# Designing a minibinder for bacterial ribonuclease H

The target is bacterial ribonuclease H: MIEIYTDGACLNNPGPGGWGVIILKKDKKIVFGGNEIETTNNRMELTAVIEGLKQISKETPVKIFSDSAYVINTMTKNWKRKKNNDLWDALDNQVLSRIIEWNWVKGHAGNLFNEEADKIAYSEALKIQKQIEEN

The starting design is: LEEEIERVIEELERVLARRRRRLRARGGSSEEQAREMAVLAQLRAQFRVRAARYQRNRQARPESEFEDILEQLELMLEYLQELEEKERQQ

Computed backbone of the complex, before any changes:
Amino acid sequence: MIEIYTDGACLNNPGPGGWGVIILKKDKKIVFGGNEIETTNNRMELTAVIEGLKQISKETPVKIFSDSAYVINTMTKNWKRKKNNDLWDALDNQVLSRIIEWNWVKGHAGNLFNEEADKIAYSEALKIQKQIEEN
Amino acid sequence: LEEEIERVIEELERVLARRRRRLRARGGSSEEQAREMAVLAQLRAQFRVRAARYQRNRQARPESEFEDILEQLELMLEYLQELEEKERQQ
């Protein structure tokens, strides 16, 4: 199965935020991220998963690794969706007709790809914060 | 907001402990019990991460992280309370 590691970050929650994705495909590693000027940590965690899944065809089974209990437990334990339904709807569309294994990982506990995704997310948040400050 | 987070943390400590006692006392297959105990262990780990982050940040920082912490802890608490209610009605 293809492995997708995701993380989100937000500097002043709400505030400038970023997300990071690492995809492990056979012996290839694909690394990317993005940012938003005004967001929350939970929104960036969701966005990371959505954007990671967009890169993989729906026929290909995937393992998703996230340190977000918010994302993992909503998808595996049907926690209530009180906020962010625009992103939950987008995630549901990406999940439809896929085979996904959802894996919670403890953040900052030595999982190298989770830590790398975290660094990407944080770097993206800093990037957009710096652009705001230069204005 | 801190008082509310602290109340939810205290309630979660009680609910998680109560669920562990109920799972250990309840009969069933050893495989089924192992699965339910593993789910509980993961919820406890997730709770500890958020409780610890709250404690580290309580004096230094701010309200911006506390809303996300409170939201996640309340969702966990609601989930566990709903499980208890279903089991009481069986």
């Amino acid at each position: 199965m293809i492995e997708i590691y995701t993380d989100g970050a937000c500097l002043n929650n709400p505030g400038p935020g970023g997300w990071g994705v690492i995809i492990l495909k056979k012996d290839k590693k694909i690394v990317f991220g993005g940012n938003e000027i005004e967001t929350t940590n939970n929104r960036m965690e969701l966005t990371a998963v959505i954007e990671g899944l967009k890169q993989i065809s729906k026929e290909t089974p995937v393992k998703i690794f996230s340190d977000s209990a918010y994302v993992i437990n909503t998808m595996t334990k049907n926690w209530k969706r009180k906020k962010n339904n625009d992103l939950w709807d987008a995630l549901d569309n990406q999940v439809l007709s896929r085979i996904i294994e959802w894996n919670w990982v403890k953040g900052h506990a030595g999982n190298l790809f989770n830590e790398e995704a975290d660094k990407i997310a944080y770097s993206e948040a800093l990037k957009i914060q710096k652009q705001i400050e230069e204005n | 907001l801190e008082e509310e987070i602290e109340r939810v943390i205290e309630e979660l400590e009680r609910v998680l402990a109560r669920r562990r006692r109920r799972l250990r006392a309840r009969g069933g297959s050893s495989e089924e019990q192992a699965r339910e105990m593993a789910v509980l262990a993961q919820l406890r780990a997730q709770f500890r991460v958020r409780a610890a982050r709250y404690q580290r940040n309580r004096q230094a920082r701010p309200e911006s992280e506390f809303e996300d912490i409170l939201e996640q802890l309340e969702l966990m608490l609601e989930y566990l309370q709903e499980l208890e209610e279903k089991e009481r009605q069986q």

All structures and outcomes below are predictions from a structural model, plausible but not confirmed by measurement.

## Step 1: Q46E

What happens when Q46, on the binder's second helix, becomes glutamate? Q46E is computed to be strongly unfavorable. The glutamine packs against the target's A69 and W104 and hydrogen-bonds to its N73, whereas the variant has no reliably predicted binding position. Glutamate has nearly the same shape, so the likely problem is a charge in a snug site, or the loss of the amide's hydrogen-bond donor. The starting design stays.

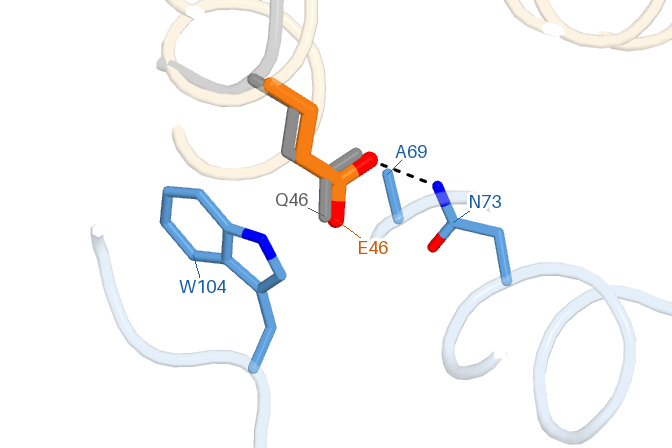
Q46E beside the target's A69, N73 and W104, with the old side chain gray, the new one orange and target residues blue. Each close-up shows one of several predicted models, with close polar atoms joined by dashes; only those that persist from model to model count as bonds in the text.

## Step 2: A45E

How does glutamate fare one position earlier on that helix? A45E is computed to be favorable. Alanine packs only on the target's W104. Glutamate keeps that contact and reaches the target's K106, packing against it and forming a salt bridge, which probably explains the gain. The binder's S64 also picks up contact with the target's N12. This becomes the best design so far.

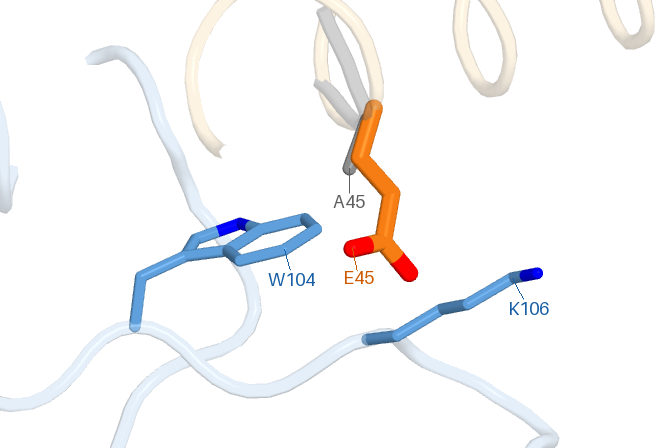
A45E with the target's W104 and K106.

## Step 3: S64G

What does removing the side chain of S64, on the binder's third helix, do? S64G is computed to be unfavorable. Serine rests against the target's loop residues N12 and N13 and hydrogen-bonds to the N13 backbone, while glycine only grazes N13 and P14. The binder's E71 also loses its hydrogen bond to the target's N42. The missing hydroxyl and glycine's tendency to loosen helices could both contribute. Serine stays.

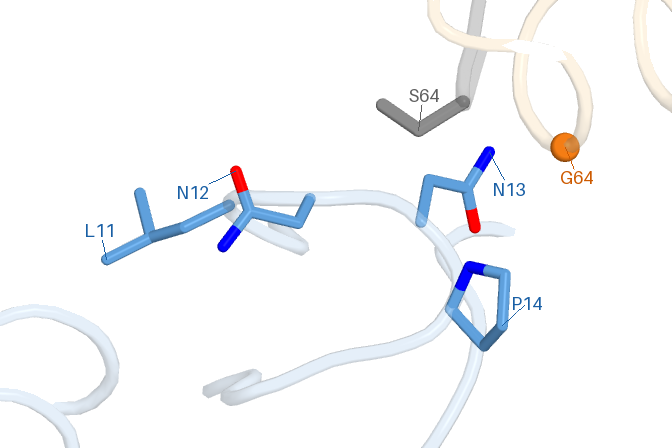
S64G near the target's L11, N12, N13 and P14.

## Step 4: L75G

And what about glycine further along the binder's third helix? L75G is computed to be strongly unfavorable. Leucine nestles against the target's Y70, W79 and K80, and without it the model cannot place the binder with confidence. Two aromatic rings and a lysine's hydrocarbon stem make a natural seat for a nonpolar side chain, which glycine presumably leaves empty. The substitution is dropped.

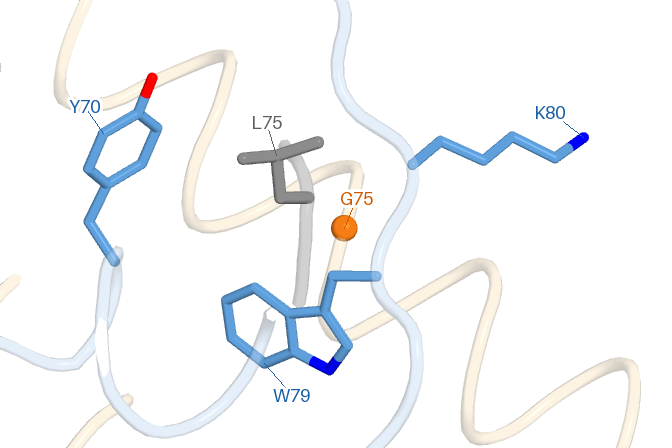
L75G with the target's Y70, W79 and K80.

## Step 5: E82D

What follows from shortening the acid at binder position 82? E82D is computed to be neutral. Glutamate forms a salt bridge with the target's K80, which aspartate, one carbon shorter, hardly reaches. This pair at the edge of the interface seems to contribute little. The best design so far keeps E82.

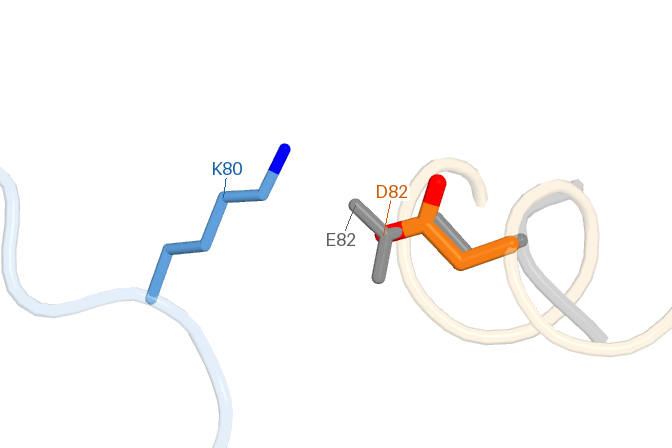
E82D beside the target's K80.

## Step 6: E65L/Y79E

How do two substitutions on the binder's third helix, E65L/Y79E, fare together? The pair is computed to be neutral. Position 65 only brushes the target's N13 with either side chain. The binder's Y79 packs on the target's K77 and W79; glutamate still packs on K77, adds a salt bridge to it and hydrogen-bonds to W79.

Elsewhere, the binder's D68 gains a salt bridge to the target's K83 and its E71 meets the target's K82, but binder residues L43, V49 and S64 lose packing. Gains and losses may cancel. Neither substitution is kept.

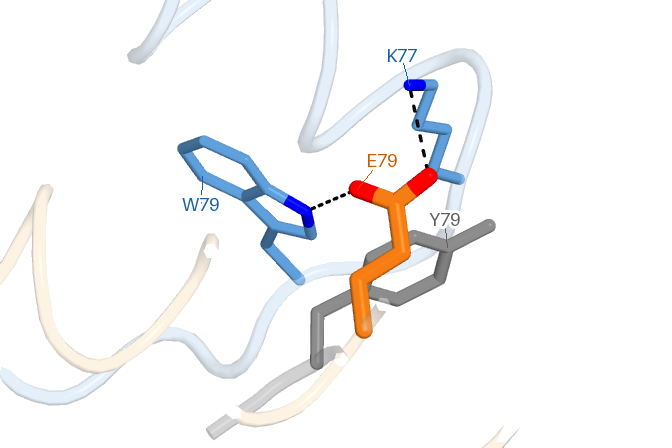
Y79E with the target's K77 and W79.

## Step 7: Q42E/Y79D

What if binder positions 42 and 79, on the second and third helices, both become acidic? Q42E/Y79D is computed to be strongly unfavorable. Before the change, Q42 packs on the target's W104, and Y79 on the target's K77 and W79. Afterwards no dependable complex is predicted. A charge against W104 may be costly, or aspartate may be too short to make the contacts glutamate made in step 6. The two effects cannot be separated, and both substitutions are discarded.

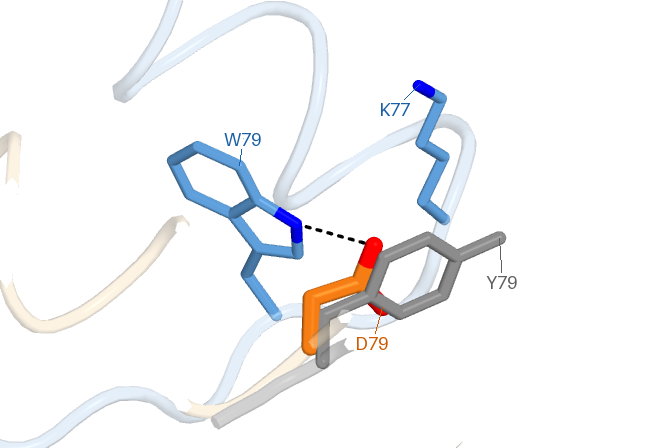
Y79D with the target's K77 and W79.

## Step 8: E78Q

What comes of removing the charge from E78, on the binder's third helix? E78Q is computed to be unfavorable. Glutamate's salt bridge to the target's K82 gives way to glutamine packing on the target's K80, and the binder's S64 loses contact with the target's N12. Since the two side chains are similar in size, charge is probably what counts beside this lysine-rich loop. E78 remains.

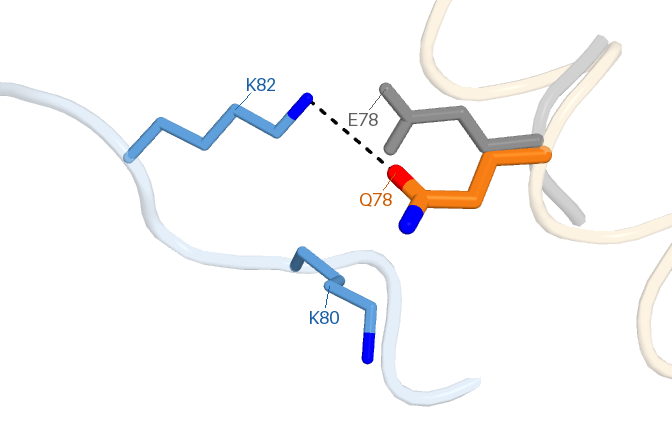
E78Q with the target's K80 and K82.

## Step 9: Q46L

How does a nonpolar side chain do at binder position 46? Q46L is computed to be strongly unfavorable, and leaves the binder's placement uncertain. Leucine might seem suited to the target's A69 and W104, but it is branched and cannot reproduce glutamine's hydrogen bond to the target's N73. Together with step 1, this suggests that being uncharged is not enough and that the amide itself matters. Glutamine is retained.

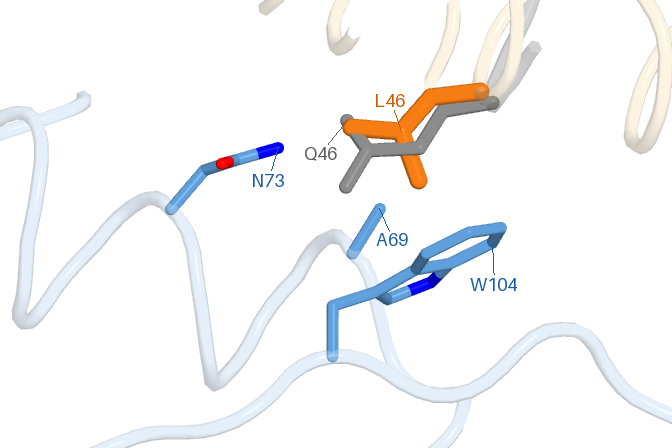
Q46L among the target's A69, N73 and W104.

## Step 10: Q46E

What does Q46E do now that the binder carries A45E? It is again computed to be strongly unfavorable. Glutamine's contacts with the target's A69, N73 and W104 give way to a complex the model cannot settle on. The neighboring salt bridge evidently does not compensate, and the best design so far is unchanged.

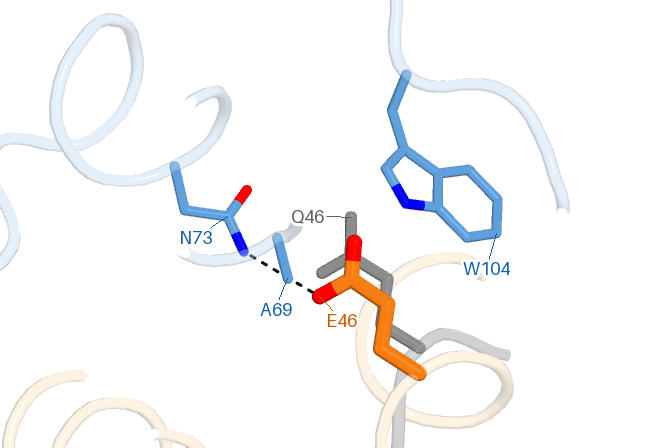
Q46E with the target's A69, N73 and W104.

## Step 11: L75E

What happens with glutamate at binder position 75, close to the target's lysines? L75E is computed to be strongly unfavorable. Leucine's packing on the target's Y70, W79 and K80 is not replaced by any trustworthy arrangement. As with glycine, the likely cause is the loss of nonpolar bulk, here perhaps compounded by pulling a charge out of water. Leucine stays.

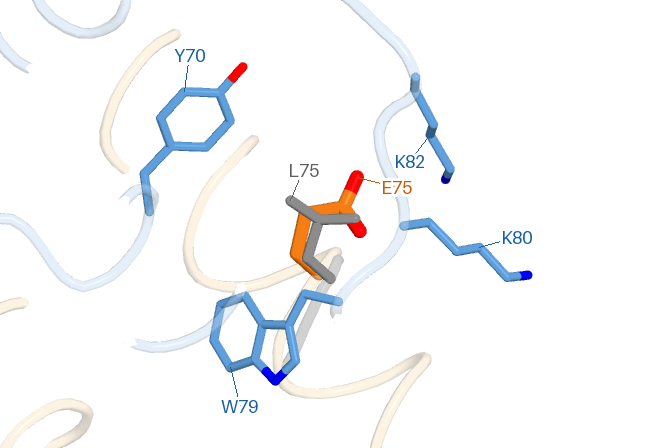
L75E with the target's Y70, W79, K80 and K82.

## Step 12: V39D/E65F

What results from V39D/E65F, on the binder's second and third helices? The combination is computed to be favorable. Position 39 skims the target's K77 before and after. F65 lightly touches the target's N12 and N13, where glutamate brushed only N13. The binder's D68 gains a hydrogen bond to the backbone of the target's N42, while the binder's S64 stops packing on N12 and N13.

Aspartate may benefit from the nearby lysine's charge, but these contacts do not clearly explain the gain, and neither substitution can be credited alone. Both enter the best design so far.

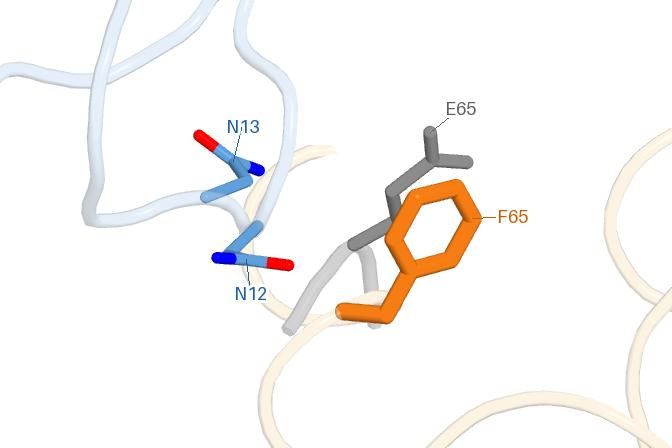
E65F near the target's N12 and N13.

## Step 13: Q72E

What does swapping amide for acid do at position 72, on the binder's third helix? Q72E is computed to be favorable. Glutamine makes only glancing contact with the target's A69, Y70 and W79, whereas glutamate packs on A69. The binder's E71 loses its hydrogen bond to the target's N42. A closer fit may help, but no salt bridge appears and the contacts offer only a partial explanation. E72 is carried forward.

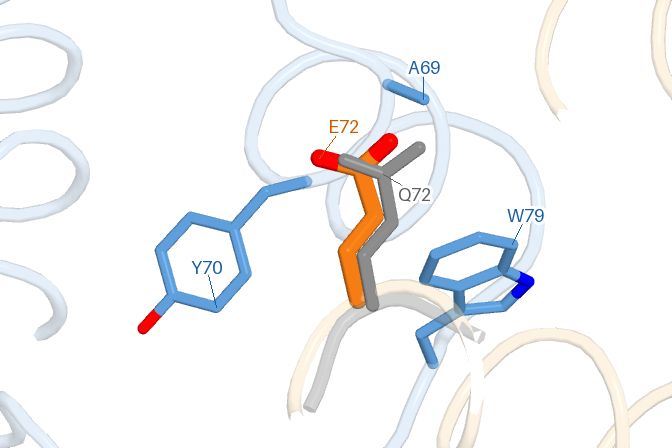
Q72E with the target's A69, Y70 and W79.

## Step 14: Q46R

How does a long, positive side chain fare at binder position 46? Q46R is computed to be strongly unfavorable, with no convincing placement of the binder. Arginine can donate hydrogen bonds, but it is probably too bulky or too charged for glutamine's place among the target's A69, N73 and W104. Acidic, nonpolar and basic replacements all point to a need for glutamine's particular size and neutral polarity. Q46 stays.

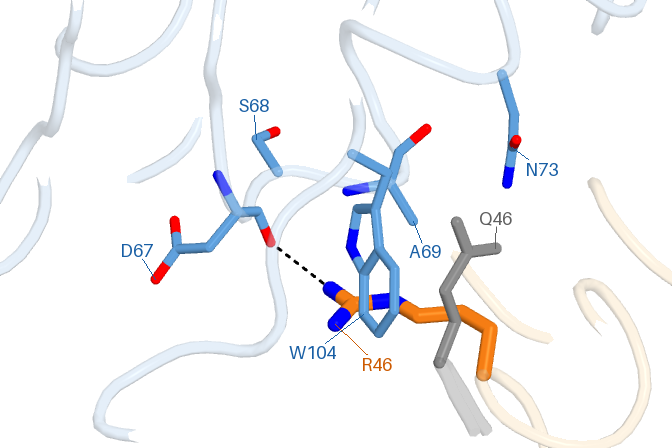
Q46R with the target's D67, S68, A69, N73 and W104.

## Step 15: D68E

What is the effect of lengthening D68, on the binder's third helix? D68E is computed to be neutral. Aspartate already hydrogen-bonds to the target's N13 and to the backbone of N41 and N42, and packs on N42. Glutamate keeps all this, adding hydrogen bonds to the target's T40 and N42 and packing on T40, while the binder's E72 slips off the target's A69. The extra contacts may be offset by the cost of fixing a more flexible side chain. The design keeps aspartate.

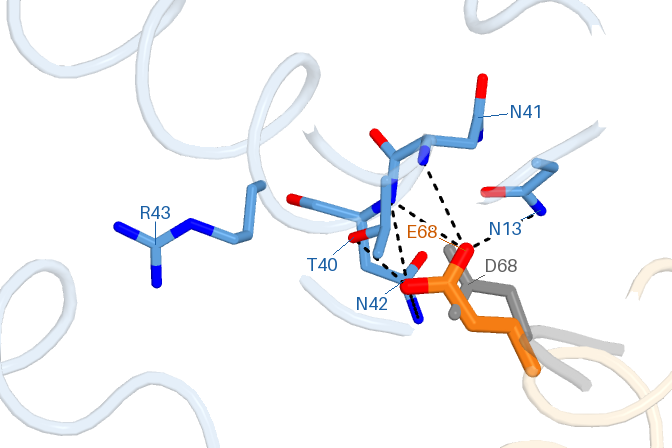
D68E with the target's N13, T40, N41, N42 and R43.

## Step 16: M76T

What happens when M76, on the binder's third helix, becomes threonine? M76T is computed to be strongly unfavorable. Both side chains pack on the target's W79, so that contact alone does not explain the result. However, the binder's D68 loses its hydrogen bond to the target's N41 backbone, its L75 loses contact with the target's K82, and its E72 shifts from the target's A69 to Y70. Threonine, short and branched near the backbone, may cover the ring less well and unsettle the helix. Methionine is retained.

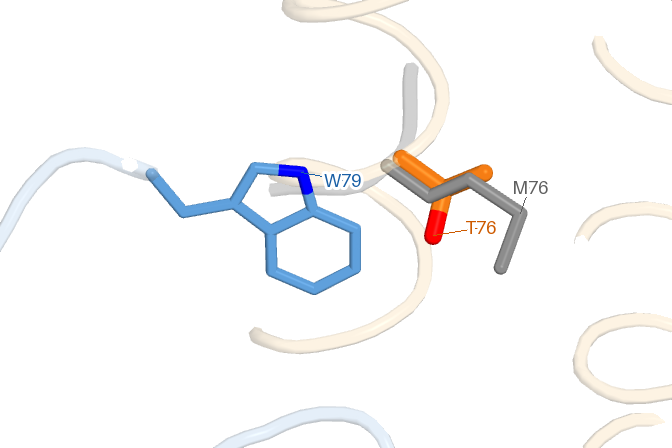
M76T against the target's W79.

## Step 17: R35Q

What does replacing R35, on the binder's second helix, do? R35Q is computed to be neutral. Neither side chain makes lasting contact with the target, which fits the lack of effect. A backbone hydrogen bond appears between the binder's S64 and the target's N13, without evident benefit. The substitution is not adopted.

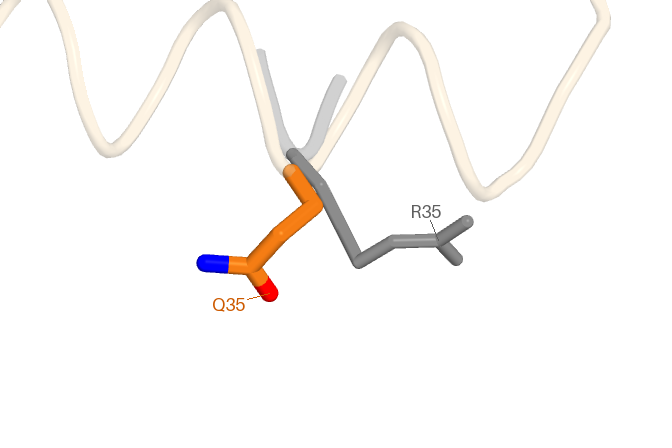
R35Q, with no target residue close enough to be drawn.

## Step 18: L75D

How does aspartate fare at binder position 75? L75D is computed to be strongly unfavorable. Leucine packs on the target's Y70, W79, K80 and K82, while aspartate packs only on W79 and forms a salt bridge with K82. The binder's E72 gains a hydrogen bond to the target's N42, but the binder's D68 loses its backbone hydrogen bonds to N41 and N42 and its packing on N42. In line with glycine and glutamate, this suggests that the site needs nonpolar bulk, which a salt bridge cannot replace. Leucine stays.

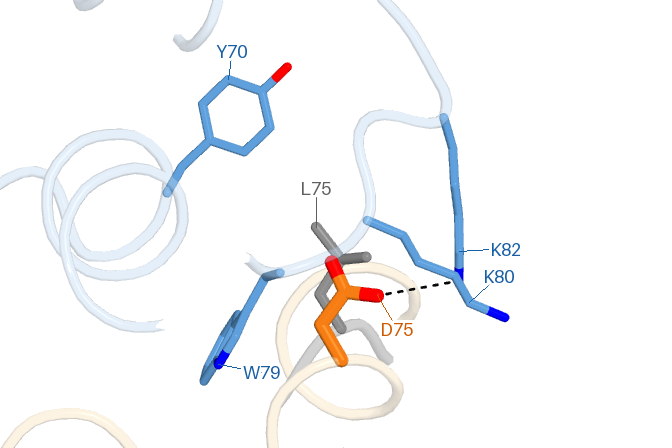
L75D with the target's Y70, W79, K80 and K82.

## The resulting design

The best design overall comes from step 13 and carries V39D/A45E/E65F/Q72E. It is computed to be much more favorable than the start, with a confidently predicted interface in which the binder's D39 forms a salt bridge with the target's K77.

Its sequence is: LEEEIERVIEELERVLARRRRRLRARGGSSEEQAREMADLAQLREQFRVRAARYQRNRQARPESFFEDILEELELMLEYLQELEEKERQQ

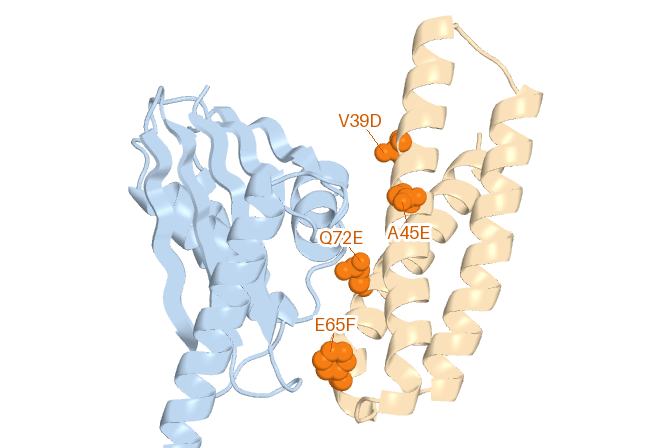
The whole final complex, with the target pale blue, the binder pale orange and side chains that differ from the start as orange spheres.

## What this target wants from a binder

The predictions favor a neutral amide at binder position 46, set against the target's A69 and W104 and hydrogen-bonded to N73. They also favor substantial nonpolar side chains around the target's W79: leucine at binder position 75, which also meets Y70, and methionine at 76.

Around these anchors, the model prefers acids facing the target's lysines, most clearly the binder's E45 with K106 and E78 with K82. The binder's E82 salt bridge seems dispensable. Glutamate is preferred to glutamine at binder position 72, and either acid serves at 68, near the target's N13, N41 and N42. The binder's D39 and F65 are supported only as a pair.

The predictions argue against charged or nonpolar replacements for the binder's Q46, glycine or acids at 75, threonine at 76, glycine at 64, and Q42E/Y79D together. Negative charge is predicted to help beside the anchors, provided the anchors themselves stay intact.